A binder for this site on an XRE family transcriptional regulator from Pseudomonadota has to satisfy mixed chemistry. The helices present aromatic and aliphatic side chains that favor burial, while polar and charged groups beside them need partners if they are to give up water.

Target sequence: MRIDARYLKQLRRYRGLSQERLSDGCIDAGHYVSLSSIKRAEAGKCILYRTAGNLARYFNISVESLMGKDD

Starting nanobody (VHH): QVQLVESGGGLVQAGDSLRLACAASGIIPIINHMGWFRQAPGKEREYIARIEVRARNTYYADSVKGRYTISRDNAKNTAYLQMNSLKPEDTANYYCAAKLAFIPGTNSPKDWYWGQGTQVTVSS

Residues are numbered sequentially along each chain, not by an antibody scheme. Every structure and outcome here came from computer prediction, and none was measured at the bench.

## R54->F and R56->Q

R54->F with R56->Q probably left the binder holding the target far less tightly than the starting design. In CDR2, R54 had formed a salt bridge with target D4, a hydrogen bond to the S65 backbone and packing against Y7, while R56 paired with target D71. Losing both positive charges was a plausible cause, although the mutant had no reliable pose.

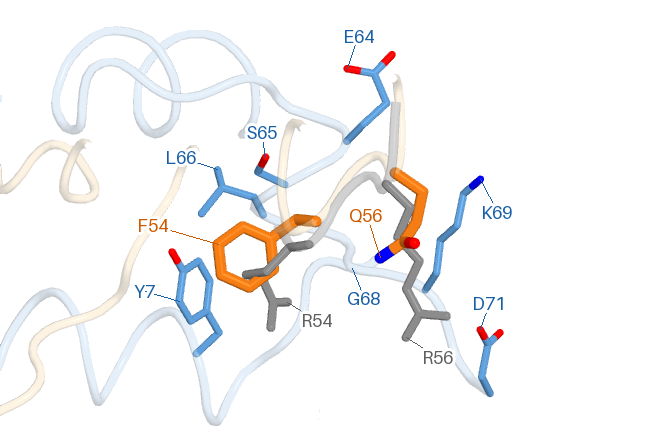
R54->F and R56->Q laid onto the earlier pose near target Y7, S65 and D71, with old side chains gray, new ones orange and target residues blue. Throughout, dashed lines are the polar contacts of just the one model drawn; the text counts only contacts that most of the models share.

## E52->M and R56->S

The predicted affinity with E52->M and R56->S trailed that of the best design so far, still the starting one. In CDR2, E52 had only grazed target S62, whereas R56 had reached K69 and D71. No dependable pose emerged, and either substitution could have been responsible.

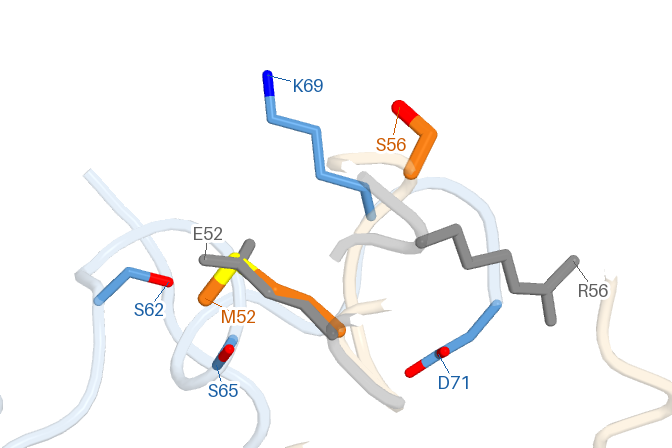
E52->M and R56->S near target S62, S65, K69 and D71.

## N32->K and F102->W

Per the model, N32->K with F102->W moved binding downward. N32 in CDR1 had hydrogen-bonded to target S65, and F102 in CDR3 had rested on target R15 and F59, pairing backbones with the latter. Both replacements were larger and may have crowded the site, but the pose was too uncertain to tell.

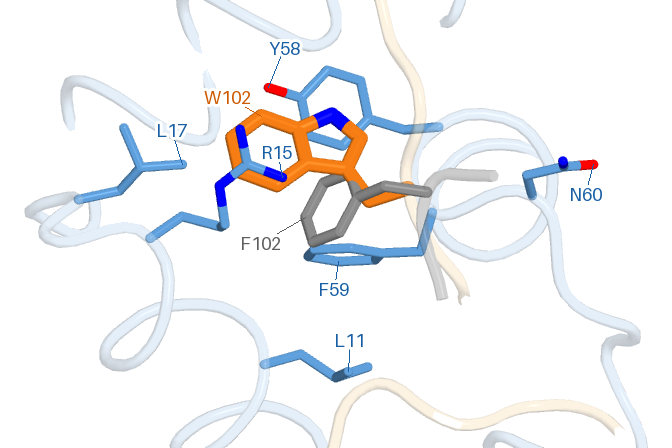
F102->W near target R15, Y58 and F59.

## R54->H and P104->F

The binder bearing R54->H and P104->F was expected to stick less well than the best design so far. Histidine, shorter and mostly neutral, would be a poor partner for target D4. P104 in CDR3 had just brushed target N60, though it may have shaped its loop. The new contacts could not be established.

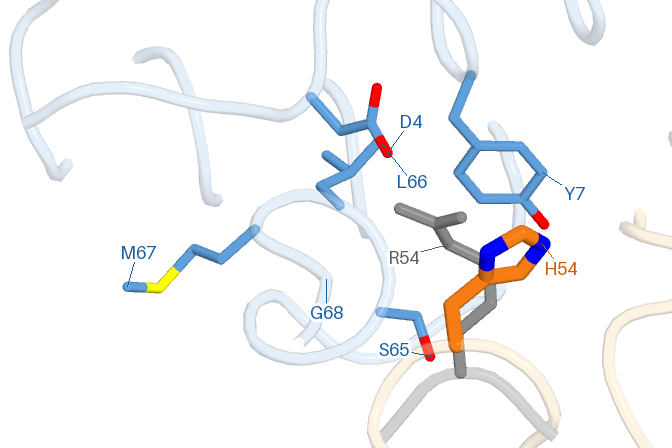
R54->H near target D4, Y7 and S65.

## I30->V and F102->L

I30->V with F102->L probably loosened binding. I30 in CDR1 had lain against target Y14, and F102 against target R15 and F59. Both substitutions kept hydrophobic character while trimming bulk, but without a trustworthy pose the loss could not be traced to either.

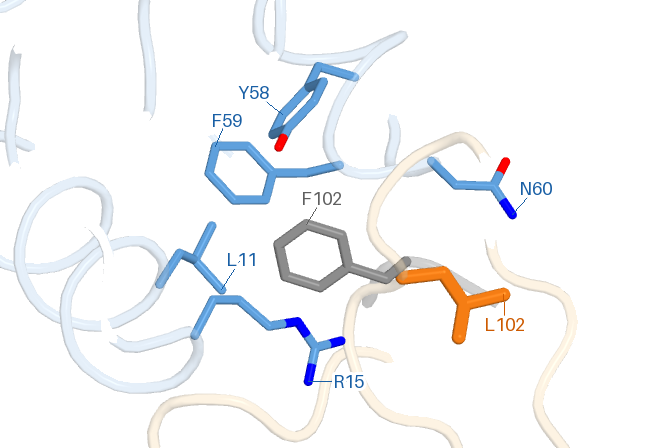
F102->L near target R15, Y58 and F59.

## R54->L and F102->N

The computed affinity with R54->L and F102->N fell short of the best design so far. Leucine could not reproduce the salt bridge to target D4, and asparagine put a polar group where a ring had met target F59. The model found no convincing placement, and the starting design stayed.

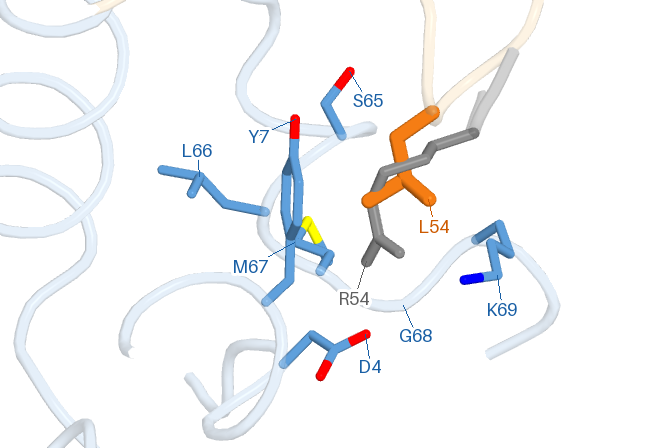
R54->L near target D4, Y7 and S65.

## P29->F and K99->L

Per the model, P29->F with K99->L moved binding sharply upward, and both were carried forward. In CDR1, P29 had rested only on target Q10. F29 spread across Q10, L11 and Y14, and its backbone hydrogen-bonded to Y7, suggesting that a large ring suited this helix face. In CDR3, K99 had grazed target N60, while L99 made no consistent contact.

Elsewhere, binder N32 switched its hydrogen bond from target S65 to the N60 backbone, and binder E52 took up S65. This mutant did not separate the two substitutions.

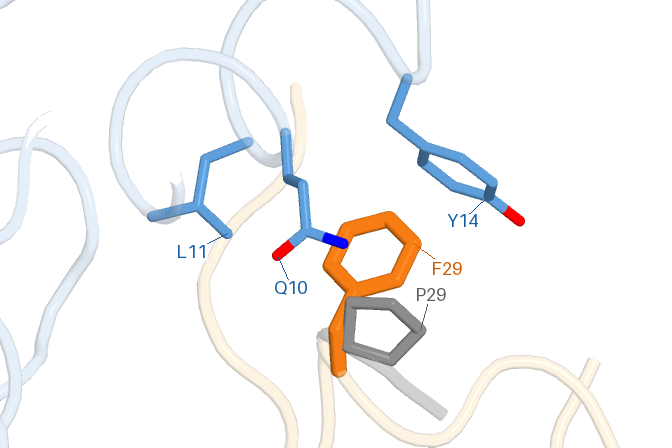
P29->F near target Q10, L11 and Y14.

## N32->Q and F102->E

The binder bearing N32->Q and F102->E was predicted to stick far worse than the new best design. Q32 hydrogen-bonded to target Y7 in place of the N60 backbone. E102 kept the backbone bond to target F59 but traded packing on Y58 and F59 for N60, and binder E52 lost target S65. The rearranged hydrogen bonds or the added charge may have been costly.

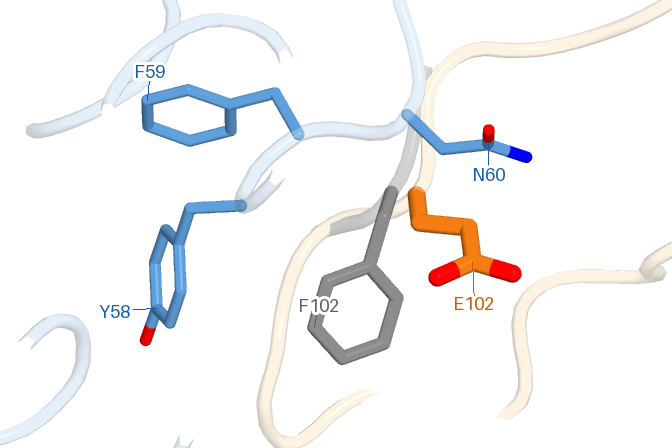
F102->E near target Y58, F59 and N60.

## R54->A and P104->F

R54->A with P104->F probably weakened binding greatly. Alanine could neither pair with target D4 nor cover Y7 as arginine had. P104 by now sat against target L17 and Y58, where phenylalanine may have fitted poorly. No reliable pose was available to distinguish these explanations.

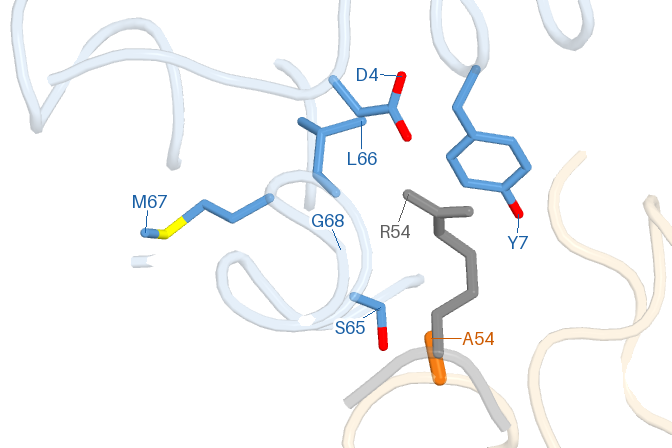
R54->A near target D4, Y7 and S65.

## F29->N and R56->K

The modelled affinity with F29->N and R56->K lay far below that of the best design so far. Lysine preserved the charge beside target K69, whereas asparagine removed the ring covering target Q10, L11 and Y14. The lost ring seemed the likelier cause, though the pose was unresolved.

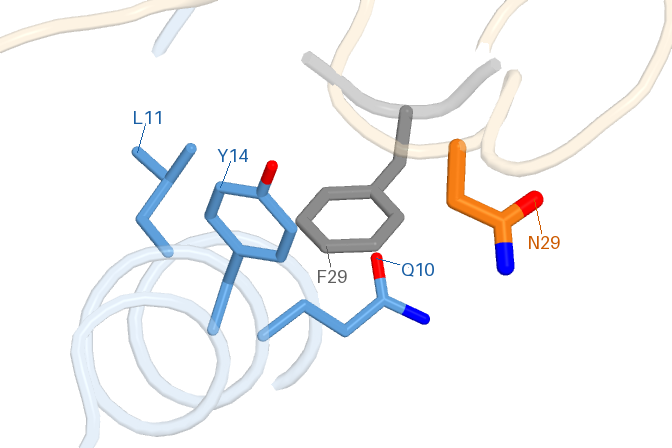
F29->N near target Q10, L11 and Y14.

## E52->D and T106->N

Per the model, E52->D with T106->N sent binding steeply downward. E52 had hydrogen-bonded to target S62 and S65, while T106 in CDR3 only skimmed target Y14 and R15. Aspartate has the same charge but may have been too short to reach the serines. No credible pose was found to check this.

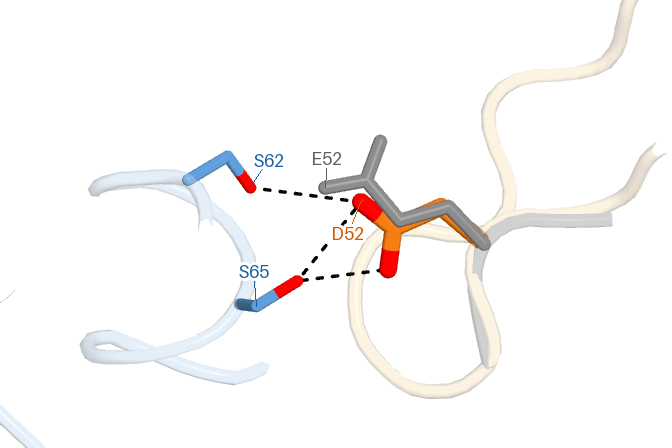
E52->D near target S62 and S65.

## N32->L and I103->Y

The binder bearing N32->L and I103->Y was expected to hold on far worse than the best design so far. L32 lost the hydrogen bond to the target N60 backbone and kept no stable contact. In CDR3, I103 had packed against target Y14 and R15, but Y103 merely grazed N60. The pose shifted and binder F29 lost target Y7, Q10 and L11, which new contacts from binder I30 and I31 apparently did not offset.

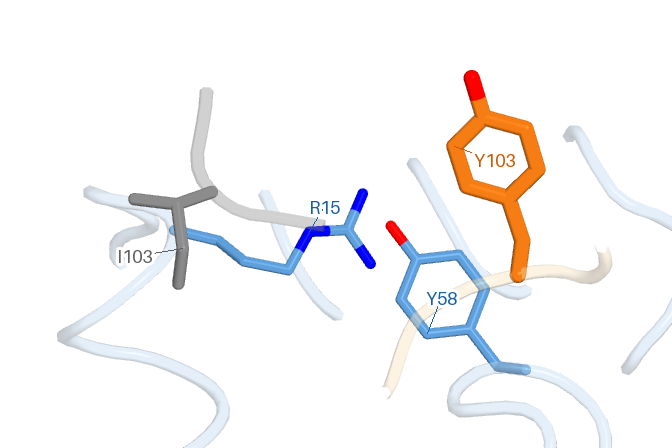
I103->Y near target R15 and Y58, with the old binder laid onto the new pose.

## R56->G and F102->G

R56->G with F102->G probably left binding about as tight as before, and neither was adopted from this mutant. G56 gave up target K69. G102 lost the packing on target Y58 and F59 but retained the backbone bond to F59, while binder Q1 gained a hydrogen bond to target Y14. Both side chains therefore looked dispensable in this setting.

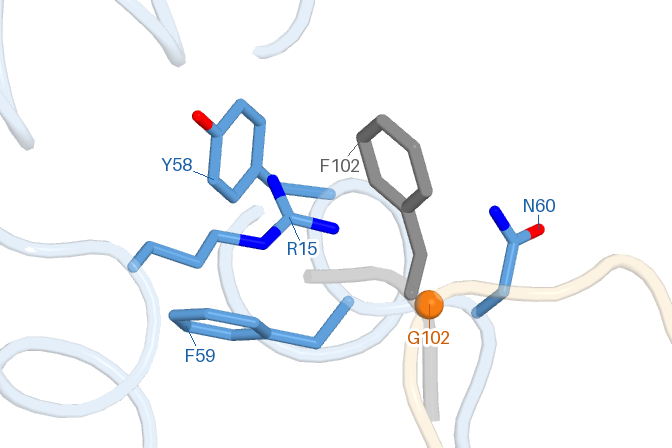
F102->G near target Y58, F59 and N60.

## A101->E and P104->H

The predicted affinity with A101->E and P104->H trailed the best design so far by a wide margin. A101 in CDR3 had lightly touched target L11, F59 and I61, a hydrophobic spot likely to disfavor a carboxylate. Histidine also replaced the proline lying on target L17 and Y58. The pose was uncertain, leaving both under suspicion.

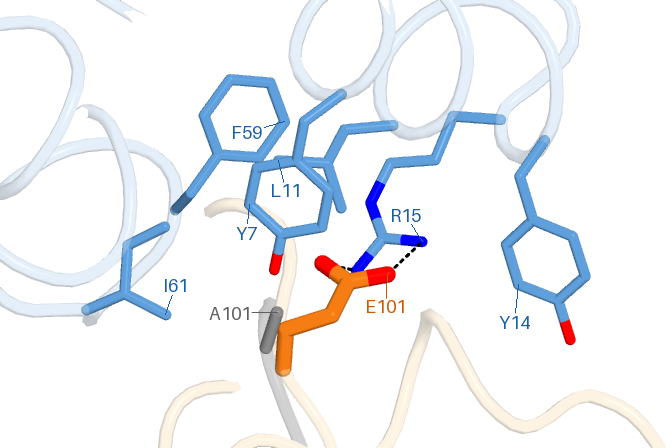
A101->E near target L11, F59 and I61.

## F29->P and R56->G

Per the model, F29->P with R56->G lowered binding greatly. The restored proline only grazed target Y14, G56 lost target K69, and the pose shifted. Since R56->G had been tolerated alongside F102->G, the result pointed to F29 as the important residue, and suggested that L99 alone did not explain the earlier gain.

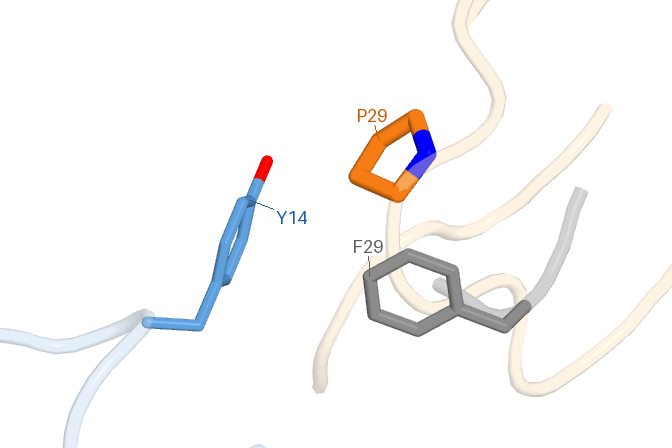
F29->P near target Y14, with the old binder laid onto the new pose.

## F102->G and G105->P

The binder bearing F102->G and G105->P was predicted to stick better than the best design so far, and both were kept. G102 shed the packing on target Y58 and F59, retained the backbone bond to F59 and added one to N60. P105 brushed target N60, where G105 had made no lasting contact, and binder P104 settled against it too. Binder I103 left target Y14 and R15, and F29 lost its bond to target Y7.

Glycine's freedom and proline's rigidity may together have seated CDR3 better, but proline was never tested alone.

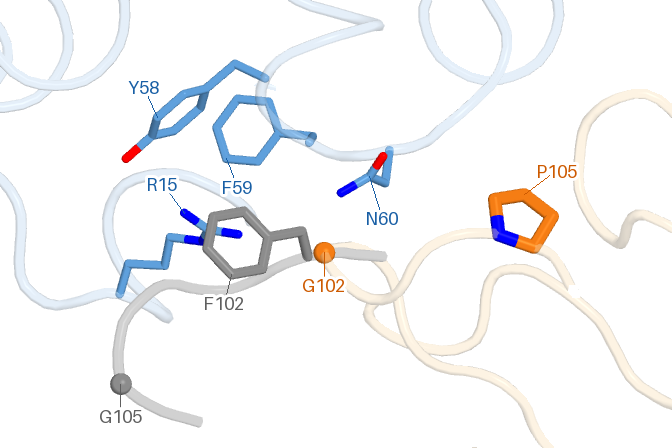
F102->G and G105->P near target Y58, F59 and N60.

## E52->A and G102->F

E52->A with G102->F probably left the binder far less tightly bound than the newly adopted design. Alanine could not hydrogen-bond to target S62 and S65. Phenylalanine had worked at 102 earlier, but might not have suited the loop with P105 present. No dependable pose settled the question.

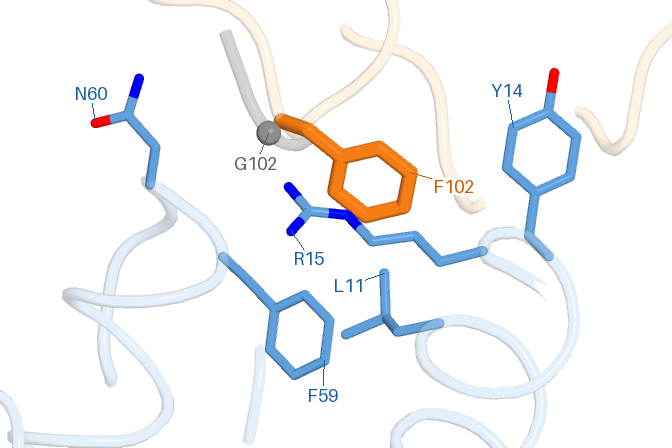
G102->F near target R15, F59 and N60.

## I30->L and G102->E

The computed affinity with I30->L and G102->E was far below that of the best design so far. L30 still lay on target Y14, and E102 kept the backbone bond to target F59. However, binder residues 102, N32 and P104 lost their bonds or packing with target N60, and binder E52 came near the like-charged target E64. These changes plausibly explained the drop.

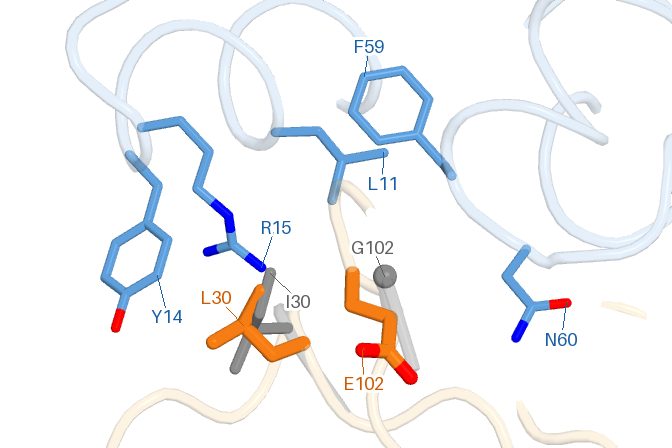
I30->L and G102->E near target Y14, F59 and N60.

## E52->F and G102->H

Per the model, binding fell steeply after E52->F and G102->H, so neither was kept. The binder took a different pose, with F52 against target G68 and D70 instead of bonding to S62 and S65. H102 only skimmed target N60, I61 and S62, without its backbone bonds. Losing both sets of hydrogen bonds may have unseated the binder.

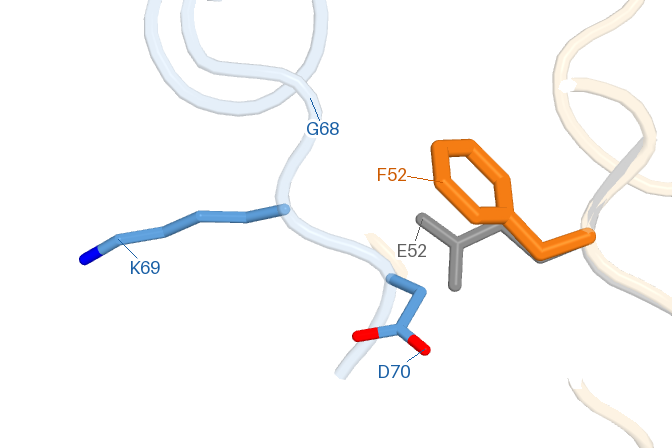
E52->F near target G68, K69 and D70, with the old binder laid onto the new pose.

## The resulting design and what the target favors

The best design overall carried P29->F, K99->L, F102->G and G105->P. Its interface was modelled with confidence, and it was predicted to bind far better than the starting nanobody.

Final sequence: QVQLVESGGGLVQAGDSLRLACAASGIIFIINHMGWFRQAPGKEREYIARIEVRARNTYYADSVKGRYTISRDNAKNTAYLQMNSLKPEDTANYYCAALLAGIPPTNSPKDWYWGQGTQVTVSS

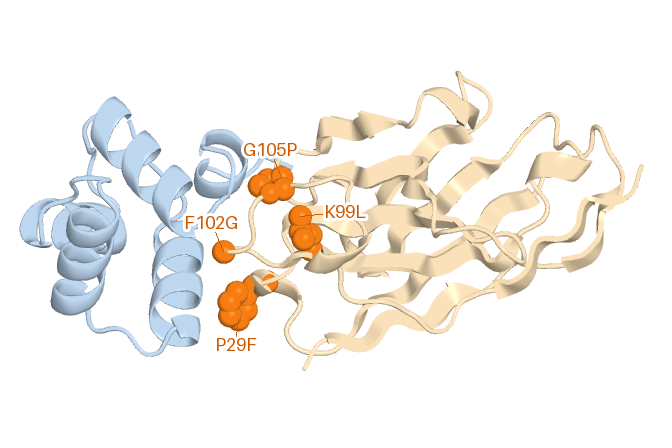
The whole final complex, with the target pale blue, the binder pale orange and side chains that differ from the start as orange spheres.

The predictions favored hydrophobic cover from CDR1 on the target's Q10 and Y14 face, with an aromatic ring at binder 29 supported by I27 and I30. Across the polar part of the site, they favored binder N32 for the target N60 backbone, a full-length glutamate at binder 52 for target S62 and S65, and arginine at binder 54 for target D4, Y7 and S65. The side chain of binder R56 appeared less important.

In CDR3, backbone bonds to target F59 and N60 seemed to matter more than bulk, and the preferred arrangement was G102 with prolines at 104 and 105. The predictions argued against removing the ring at 29, replacing N32, E52 or R54, placing acids at 101 or 102, and enlarging 103 or 104. Because every mutant carried two substitutions, these single-position preferences remain inferences.